The binder covers a patch of an amino acid decarboxylase from Verrucomicrobiota where loops run between short strands and the ends of helices. The patch mixes charged side chains with exposed backbone. All structures and outcomes here are computed, and none comes from an experiment.

Target sequence: MDYGIQLGRRFRALKAWVIWRSLGRQGIMARLREQIRLANLLADWIKTDNRFELAARVSMGVVCFRFVGANEKKLDNLNSELVEQINASGRAYLTQTKLRGRTVMRVGFGNVLTTEGHVRKVWQIIQETASKL

Starting antibody Fv: VH: EVQLQESGPSLVKPSQTLSLTCSVTGDSITSSRWSWIRKFPGNKLEYMGYIDVVESTSYHPSLKSRISITRDTSKNQYYLQLNSVTTEDTATYYCARRLNEYWGQGTSVTVSS VL: DIVLTQSPATLSVTPGDSVSLSCRASQSVIKYLHWYQQKSHESPRLLIKYATELESGIPSRFSGSGSGTDFTLSINSVETEDFGMYFCQQLAGIRYTFGGGTKLEIK

Backbone model:
Amino acid sequence: MDYGIQLGRRFRALKAWVIWRSLGRQGIMARLREQIRLANLLADWIKTDNRFELAARVSMGVVCFRFVGANEKKLDNLNSELVEQINASGRAYLTQTKLRGRTVMRVGFGNVLTTEGHVRKVWQIIQETASKL
Amino acid sequence: EVQLQESGPSLVKPSQTLSLTCSVTGDSITSSRWSWIRKFPGNKLEYMGYIDVVESTSYHPSLKSRISITRDTSKNQYYLQLNSVTTEDTATYYCARRLNEYWGQGTSVTVSS
Amino acid sequence: DIVLTQSPATLSVTPGDSVSLSCRASQSVIKYLHWYQQKSHESPRLLIKYATELESGIPSRFSGSGSGTDFTLSINSVETEDFGMYFCQQLAGIRYTFGGGTKLEIK
Repeated sequence: MDYGIQLGRRFRALKAWVIWRSLGRQGIMARLREQIRLANLLADWIKTDNRFELAARVSMGVVCFRFVGANEKKLDNLNSELVEQINASGRAYLTQTKLRGRTVMRVGFGNVLTTEGHVRKVWQIIQETASKL
Repeated sequence: EVQLQESGPSLVKPSQTLSLTCSVTGDSITSSRWSWIRKFPGNKLEYMGYIDVVESTSYHPSLKSRISITRDTSKNQYYLQLNSVTTEDTATYYCARRLNEYWGQGTSVTVSS
Repeated sequence: DIVLTQSPATLSVTPGDSVSLSCRASQSVIKYLHWYQQKSHESPRLLIKYATELESGIPSRFSGSGSGTDFTLSINSVETEDFGMYFCQQLAGIRYTFGGGTKLEIK
């Protein structure tokens, strides 16, 4: 991106166009960088709680992880139940999927998870709900 | 049945690097979390860290500057590297799966001049 | 870190006695506590997982109870093969920690 801006020296119509496109691009890239940063922050917190494990590398602002704080034979049902309870609370939204035959939880970063405070609240809700299992 | 077996030197000099191997049979190294744990003289156990399904690692903070856990999927092995050892690192070292339901037999390592 | 305090440090009993081993946590670990047995020159053996769940292949004379901060491993009618070290481990905190152990020895 050309921060130098200079198609033309001054803020005339053409220069305004170029600047406007550049600022839009910068804004989009900044949002994507922040979504990736927030995804990695959640992944770091997950790695520090032994009741959970990452199920895939963080990619494209998505975190996949699994609750593992119970007997292996119970884990698929518990992960589904955890997603359902968290979503029913209305305080966070997770999805579930199968990865290598195992039920895992999925968090996508976007309109809902836009601040570090939101991510921290979601992680707290996940931890609190897991403690009730 | 999952089996784990530690191997490596029994004697390491201070300031050197301790390198241990855990060989795993009965499970794929890529389908679970794998840990290193050590037992000091006097029966104190310390959880050192793990490597997970996606090769992310988590380490005990007191070891974080000198520990490395890696794996080799073609050999179905994972490894401990502990740099700059002192006599306080003398211990029996164990590898273990996931939530420590399977342990290796342990390998005794002495750090001494 | 969550500190686990095991008591007593040593428990001397005769085969046939029933015993209880204590593990207390410095903060709640809910039910995320495991019990291990370790005999001389052997690796730790998981006995009880998640405070109360008996591991497959472990004799029913072993049982676990408790939640939060206070946990007990009970052995009903100790057998000669039960002598050795017993450790608790918590899995609730950022880092796993172990208790200092209880030695079960023949009187």

HC and LC mark the binder's heavy and light chains, and residues without either label belong to the target. Numbering runs sequentially along each chain. Each variant is compared with the baseline, the best design so far.

## Variant 1

What follows from mutating HC Tyr50 to Trp in CDR-H2 and LC Glu53 to Leu in CDR-L2?

Result: The variant ranks about the same, and the baseline stands. HC Tyr50 hydrogen-bonds to the Lys47 backbone, whereas Trp only grazes that residue. LC Leu53 gives up a salt bridge with Lys74 for faint contact with Gly69 and Ala70. Neither polar link appears essential here.

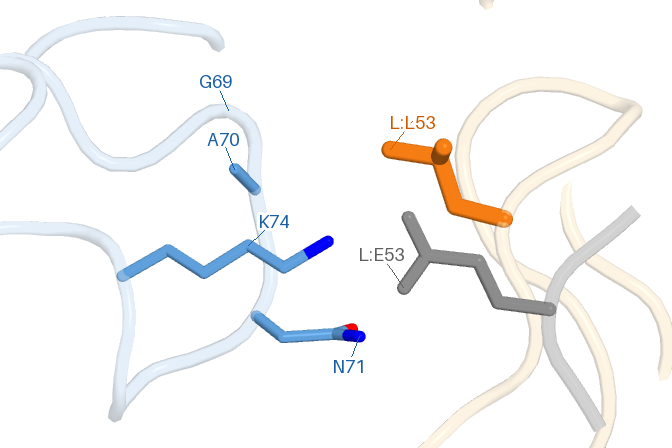
LC Glu53 to Leu beside Gly69, Ala70, Asn71 and Lys74, with the old side chain gray, the new one orange and target residues blue. Only one of the repeated predictions is pictured each time, with dashes for its possible hydrogen bonds; only those that persist from model to model count as bonds in the text.

## Variant 2

How does the design fare with HC Arg33 to Pro in CDR-H1 and HC Glu55 to Gln in CDR-H2?

Result: The calculation disfavors the pair, which is dropped. In the baseline, HC Arg33 hydrogen-bonds to the backbone of Asn50 and Phe52, and HC Glu55 pairs with Arg57. Pro cannot donate hydrogen bonds and Gln lacks the charge. The variant has no reliable predicted placement, so its contacts are unknown.

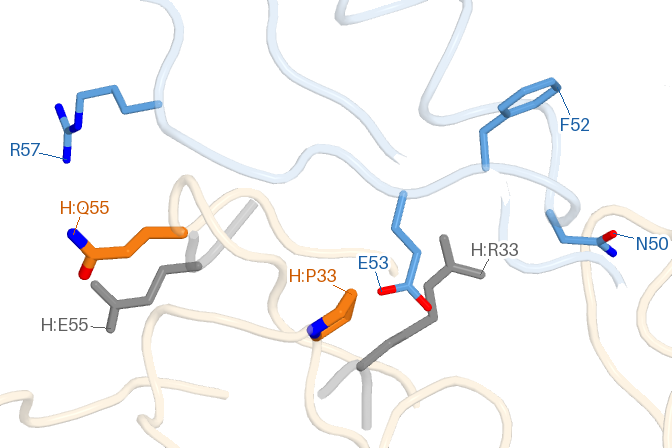
HC Arg33 to Pro and HC Glu55 to Gln, with Asn50, Phe52, Glu53 and Arg57.

## Variant 3

What is the effect of HC Ile29 to Val in CDR-H1 with HC Val53 to Ile in CDR-H2?

Result: The ranking hardly moves, so neither is kept. HC position 29 has no lasting target contact in either form. The longer HC Ile53 rests against Glu53 and Ala55, which Val only brushes, but the added packing brings no evident benefit.

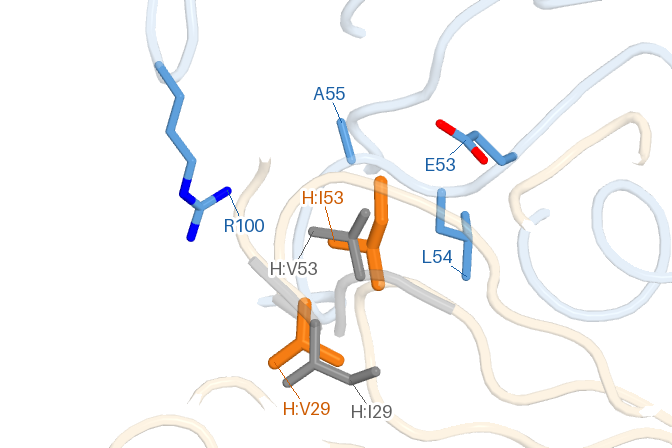
HC Val53 to Ile and HC Ile29 to Val, with Glu53, Leu54, Ala55 and Arg100.

## Variant 4

What happens with HC Leu99 to Asn in CDR-H3 and LC Ile94 to Ser in CDR-L3?

Result: This variant ranks better and becomes the baseline. HC Leu99 only skims Asn50 and Val68, while Asn hydrogen-bonds to the Val68 backbone as HC Arg98 lets go of it. LC Ser94 sits against Thr48, as Ile did. Small polar groups may suit this exposed backbone, though the two mutations cannot be judged separately.

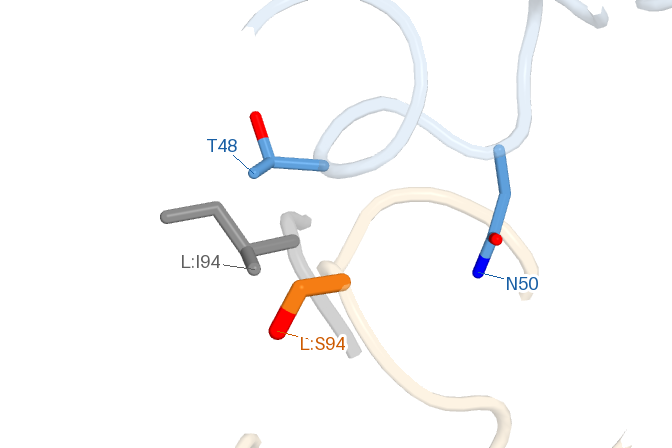
LC Ile94 to Ser, with Thr48 and Asn50.

## Variant 5

How does LC Tyr32 to Phe in CDR-L1 compare?

Result: It ranks far worse and is set aside. LC Tyr32 lies against Arg51 and Gly69, but with Phe the complex cannot be modelled with confidence. Only a hydroxyl is removed, so that group seems important, although the baseline's packing contacts do not explain why.

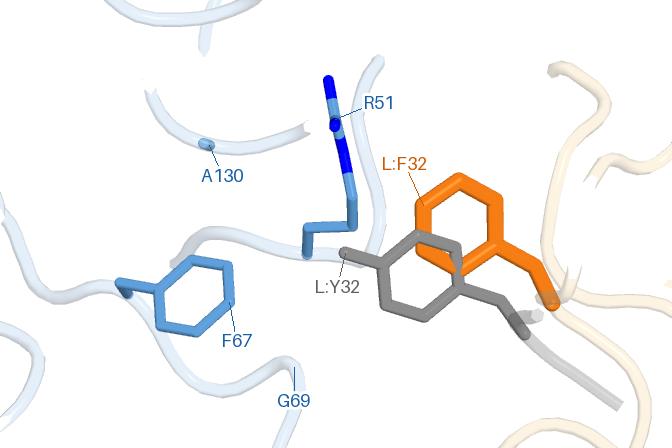
LC Tyr32 to Phe, laid onto the earlier design's pose, with Arg51, Phe67, Gly69 and Ala130.

## Variant 6

What does LC Gly93 to Ile do in CDR-L3?

Result: The calculation is indifferent, and the baseline keeps Gly. Both residues hydrogen-bond to Asn50 through their own backbone, which needs no particular side chain. Elsewhere, LC Lys49 gains a hydrogen bond to Asn71 and HC Ser56 loses its packing with Lys47.

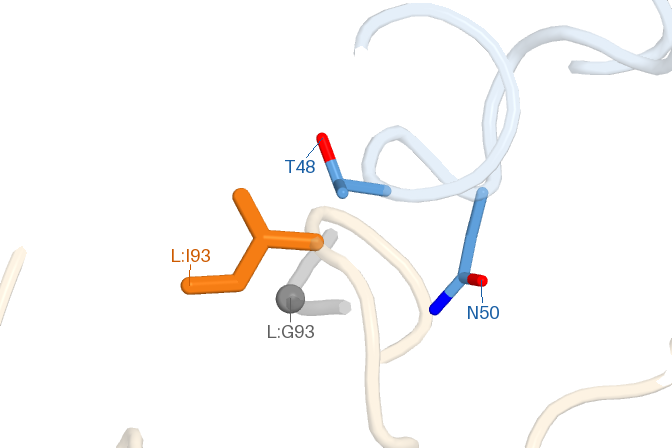
LC Gly93 to Ile, with Thr48 and Asn50.

## Variant 7

Where do HC Ser32 to Tyr in CDR-H1 and HC Glu55 to Gly in CDR-H2 leave the design?

Result: It is predicted to bind much more tightly, and both mutations enter the baseline. HC Ser32 scarcely reaches Glu53 and Arg102, whereas the longer Tyr hydrogen-bonds to Arg102. HC Gly55 abandons the salt bridge with Arg57, and HC Ser56 loses its bond to Lys47. The gain could come from the reach of Tyr, the flexibility of Gly, or both.

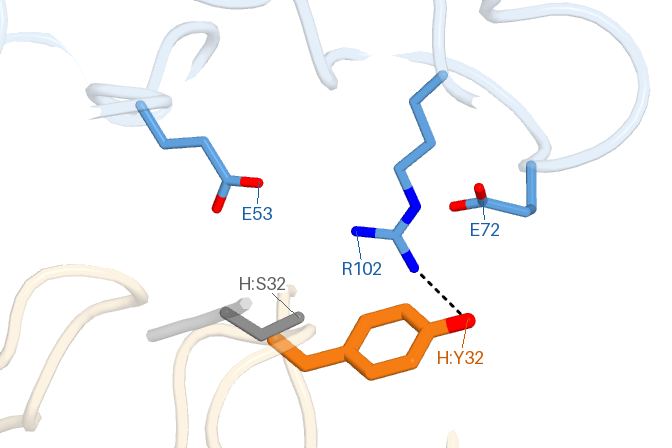
HC Ser32 to Tyr, with Glu53, Glu72 and Arg102.

## Variant 8

What comes of HC Asn99 to Lys in CDR-H3 with LC Tyr50 to Ala in CDR-L2?

Result: The pair is computed to be strongly unfavorable and is dropped. HC Lys99 rests on Glu72 in place of the hydrogen bond to the Val68 backbone. LC Tyr50 covers Gly69 and Ala70 and bonds to the Ala70 backbone, while Ala merely grazes Asn71. Both mutations loosen contact with the same target loop, and either could be responsible.

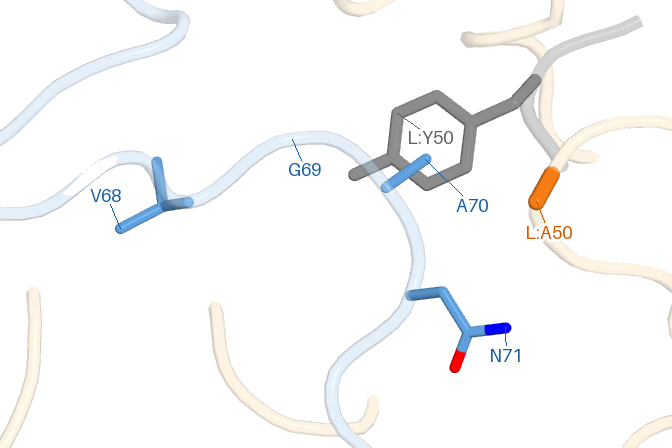
LC Tyr50 to Ala, with Val68, Gly69, Ala70 and Asn71.

## Variant 9

How does LC Ala92 to Leu in CDR-L3 fare?

Result: The calculation favors it, and it joins the baseline. Ala makes no lasting target contact, but Leu reaches Arg51. An arginine has a nonpolar stretch below its charged tip, which plausibly suits a hydrophobic neighbor.

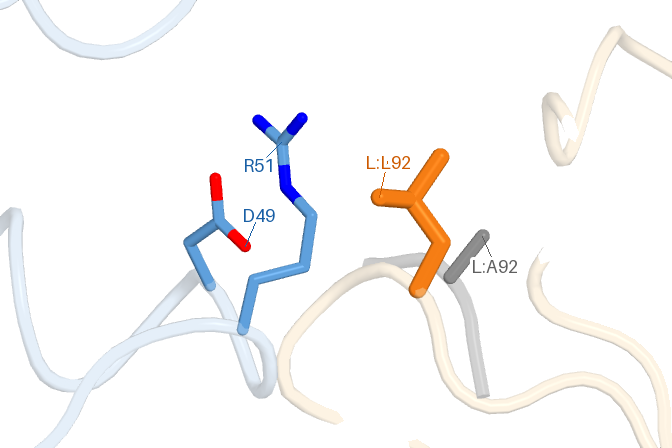
LC Ala92 to Leu, with Asp49 and Arg51.

## Variant 10

What is the outcome of LC Leu91 to Ala, also in CDR-L3?

Result: Binding is predicted to be weaker, so Leu stays. Leu only brushes Asn50, and Ala brushes Asn50 and Arg51, so direct contacts explain little. HC Asn99 loses its bond to the Val68 backbone, suggesting that LC Leu91 helps support the neighboring loops.

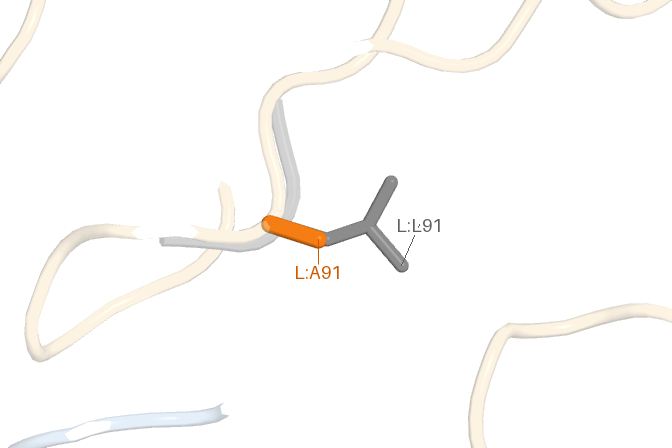
LC Leu91 to Ala, with no target residue close enough to be drawn.

## Variant 11

What happens when HC Arg98 in CDR-H3 is mutated to Met?

Result: The variant ranks far worse and is not kept. HC Arg98 forms salt bridges with Glu53 and Glu72 and lies against Glu53 and Val68. Met retains only the Val68 packing. Losing the charge appears to outweigh both relief from the nearby positive Arg66 and Arg102 and new contacts from HC Tyr32 to Glu72.

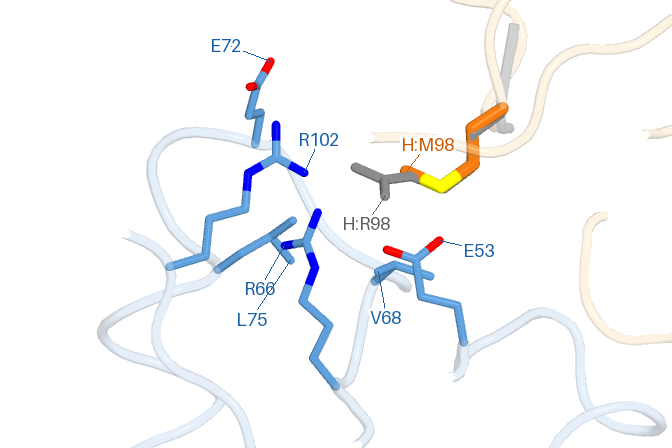
HC Arg98 to Met, with Glu53, Arg66, Val68, Glu72, Leu75 and Arg102.

## Variant 12

How does HC Arg98 to Asn perform alongside LC Ile30 to Val in CDR-L1?

Result: The calculation strongly disfavors the pair, leaving the baseline unchanged. The short, neutral HC Asn98 loses the salt bridges and hardly reaches Glu72. LC Val30 loses the contact Ile makes with Ser131. Together with variant 11, this suggests that HC position 98 needs a long, positive side chain, though LC Val30 may add to the cost.

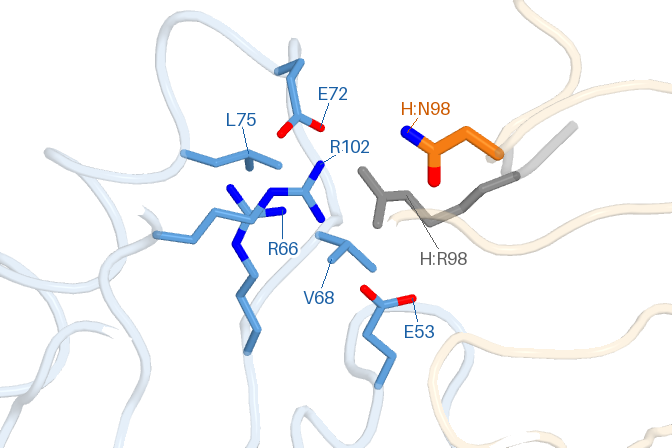
HC Arg98 to Asn, with Glu53, Arg66, Val68, Glu72, Leu75 and Arg102.

## Variant 13

What follows from HC Ser56 to Arg in CDR-H2 with LC Tyr50 to Glu in CDR-L2?

Result: The variant ranks level with the baseline and is not adopted. HC Ser56 only skims Lys47, whereas Arg lies against Lys47 and Leu54 and hydrogen-bonds to the Ala43 backbone. LC Glu50 still contacts Ala70 but loses the Gly69 packing and the backbone bond. A gain may offset a loss, or both changes may matter little.

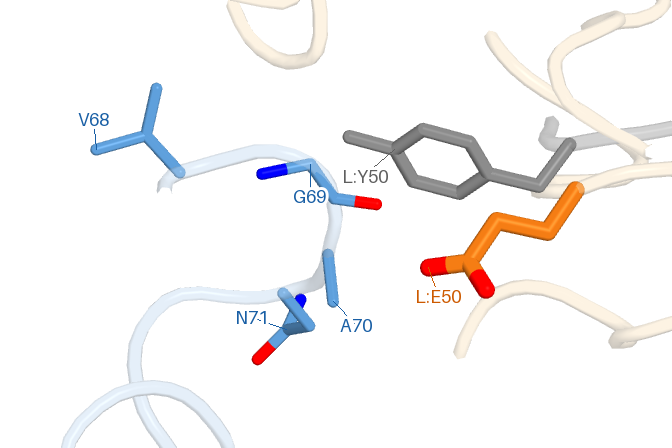
LC Tyr50 to Glu, with Val68, Gly69, Ala70 and Asn71.

## Variant 14

What is the effect of HC Ser58 to Leu in CDR-H2 combined with LC Gly93 to Ile in CDR-L3?

Result: The combination is computed to be favorable and becomes the baseline. HC Leu58 settles against Lys47 and Thr48, where Ser makes no lasting contact. LC Ile93 loses the backbone bond to Asn50 and only grazes Thr48 and Asn50. The salt bridge with Glu53 passes from HC Arg98 to HC Arg33. Since LC Ile93 alone is neutral in variant 6, HC Leu58 is the likelier contributor, although that comparison uses an earlier baseline.

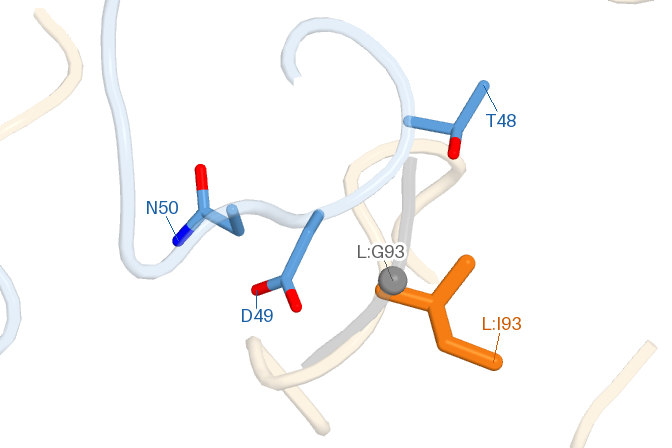
LC Gly93 to Ile, with Thr48, Asp49 and Asn50.

## Variant 15

How do HC Asn99 to Arg in CDR-H3 and LC Ser94 to His in CDR-L3 compare?

Result: Predicted binding is much weaker, and neither is kept. HC Arg99 hydrogen-bonds to the backbone of Val68, a residue that Asn now only rests against. LC His94 keeps the packing and backbone-to-backbone bond with Thr48, but loses the bonds Ser makes to the backbone of Lys47, Thr48 and Asn50. HC Arg33 also loses its Glu53 salt bridge. His may be too bulky for this turn, though HC Arg99 could share the blame.

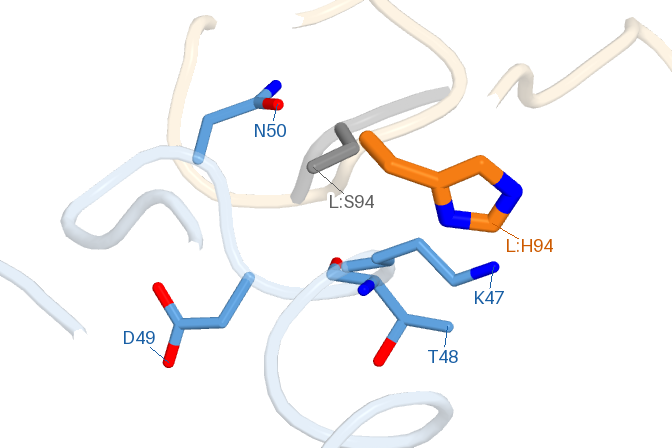
LC Ser94 to His, with Lys47, Thr48, Asp49 and Asn50.

## Variant 16

What comes of LC Lys49 to Pro in the framework with LC Leu92 to Val in CDR-L3?

Result: The variant ranks worse, and the baseline stands. Pro removes the hydrogen bond from LC Lys49 to Asn71 and may strain the framework. The shorter LC Val92 loses the Arg51 packing and the backbone bond with Asn50, which it now just brushes. This fits variant 9, but the two effects are not separated.

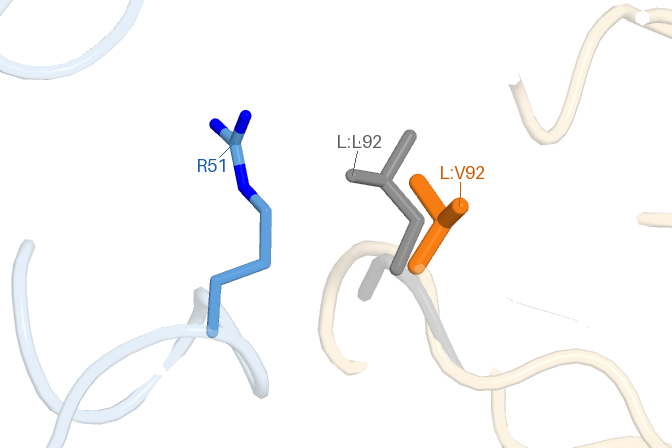
LC Leu92 to Val, with Arg51.

## The resulting design

Variant 14 is the best design overall, ranking far better than the start with a confidently predicted interface. It carries HC Tyr32, Gly55, Leu58 and Asn99, and LC Leu92, Ile93 and Ser94.

Final sequence: VH: EVQLQESGPSLVKPSQTLSLTCSVTGDSITSYRWSWIRKFPGNKLEYMGYIDVVGSTLYHPSLKSRISITRDTSKNQYYLQLNSVTTEDTATYYCARRNNEYWGQGTSVTVSS VL: DIVLTQSPATLSVTPGDSVSLSCRASQSVIKYLHWYQQKSHESPRLLIKYATELESGIPSRFSGSGSGTDFTLSINSVETEDFGMYFCQQLLISRYTFGGGTKLEIK

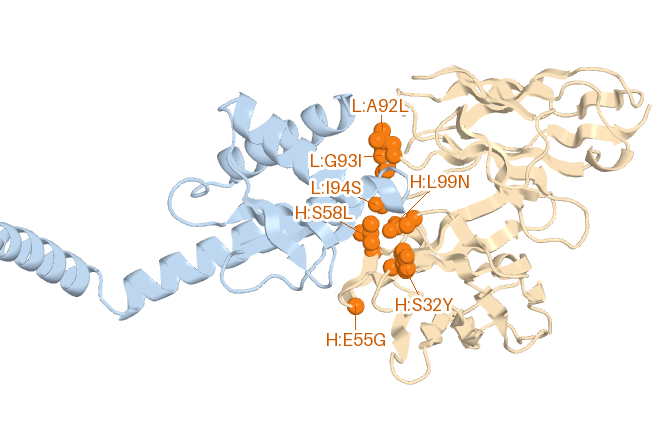
The whole final complex, with the target pale blue, the binder pale orange and side chains that differ from the start as orange spheres.

## What this target wants

The predictions center on the stretch from Lys47 to Glu53. They favor hydrogen-bond donors for its exposed backbone, supplied by HC Arg33, HC Tyr50 and the small LC Ser94. They also favor hydrophobic side chains long enough to reach its flanks: LC Leu92 against Arg51 and probably HC Leu58 against Lys47 and Thr48. The neighboring loop from Val68 to Asn71 is covered by HC Asn99 and LC Tyr32, Lys49 and Tyr50.

The calculation prefers Arg at HC position 98, near Glu53 and Glu72, although its final modelled contact is a hydrogen bond to Asn50. HC Tyr32 and Gly55 are favored as a pair, even though the bond from that Tyr to Arg102 is not evident in the final model. Salt bridges with Arg57 and Lys74 appear dispensable.

The predictions argue most directly against replacing HC Arg98 with a neutral residue, removing the LC Tyr32 hydroxyl or shrinking LC Leu91. Long positive residues at HC position 99, His at LC position 94, and Pro at HC position 33 or LC position 49 also warrant caution, though each appears only within a disfavored pair.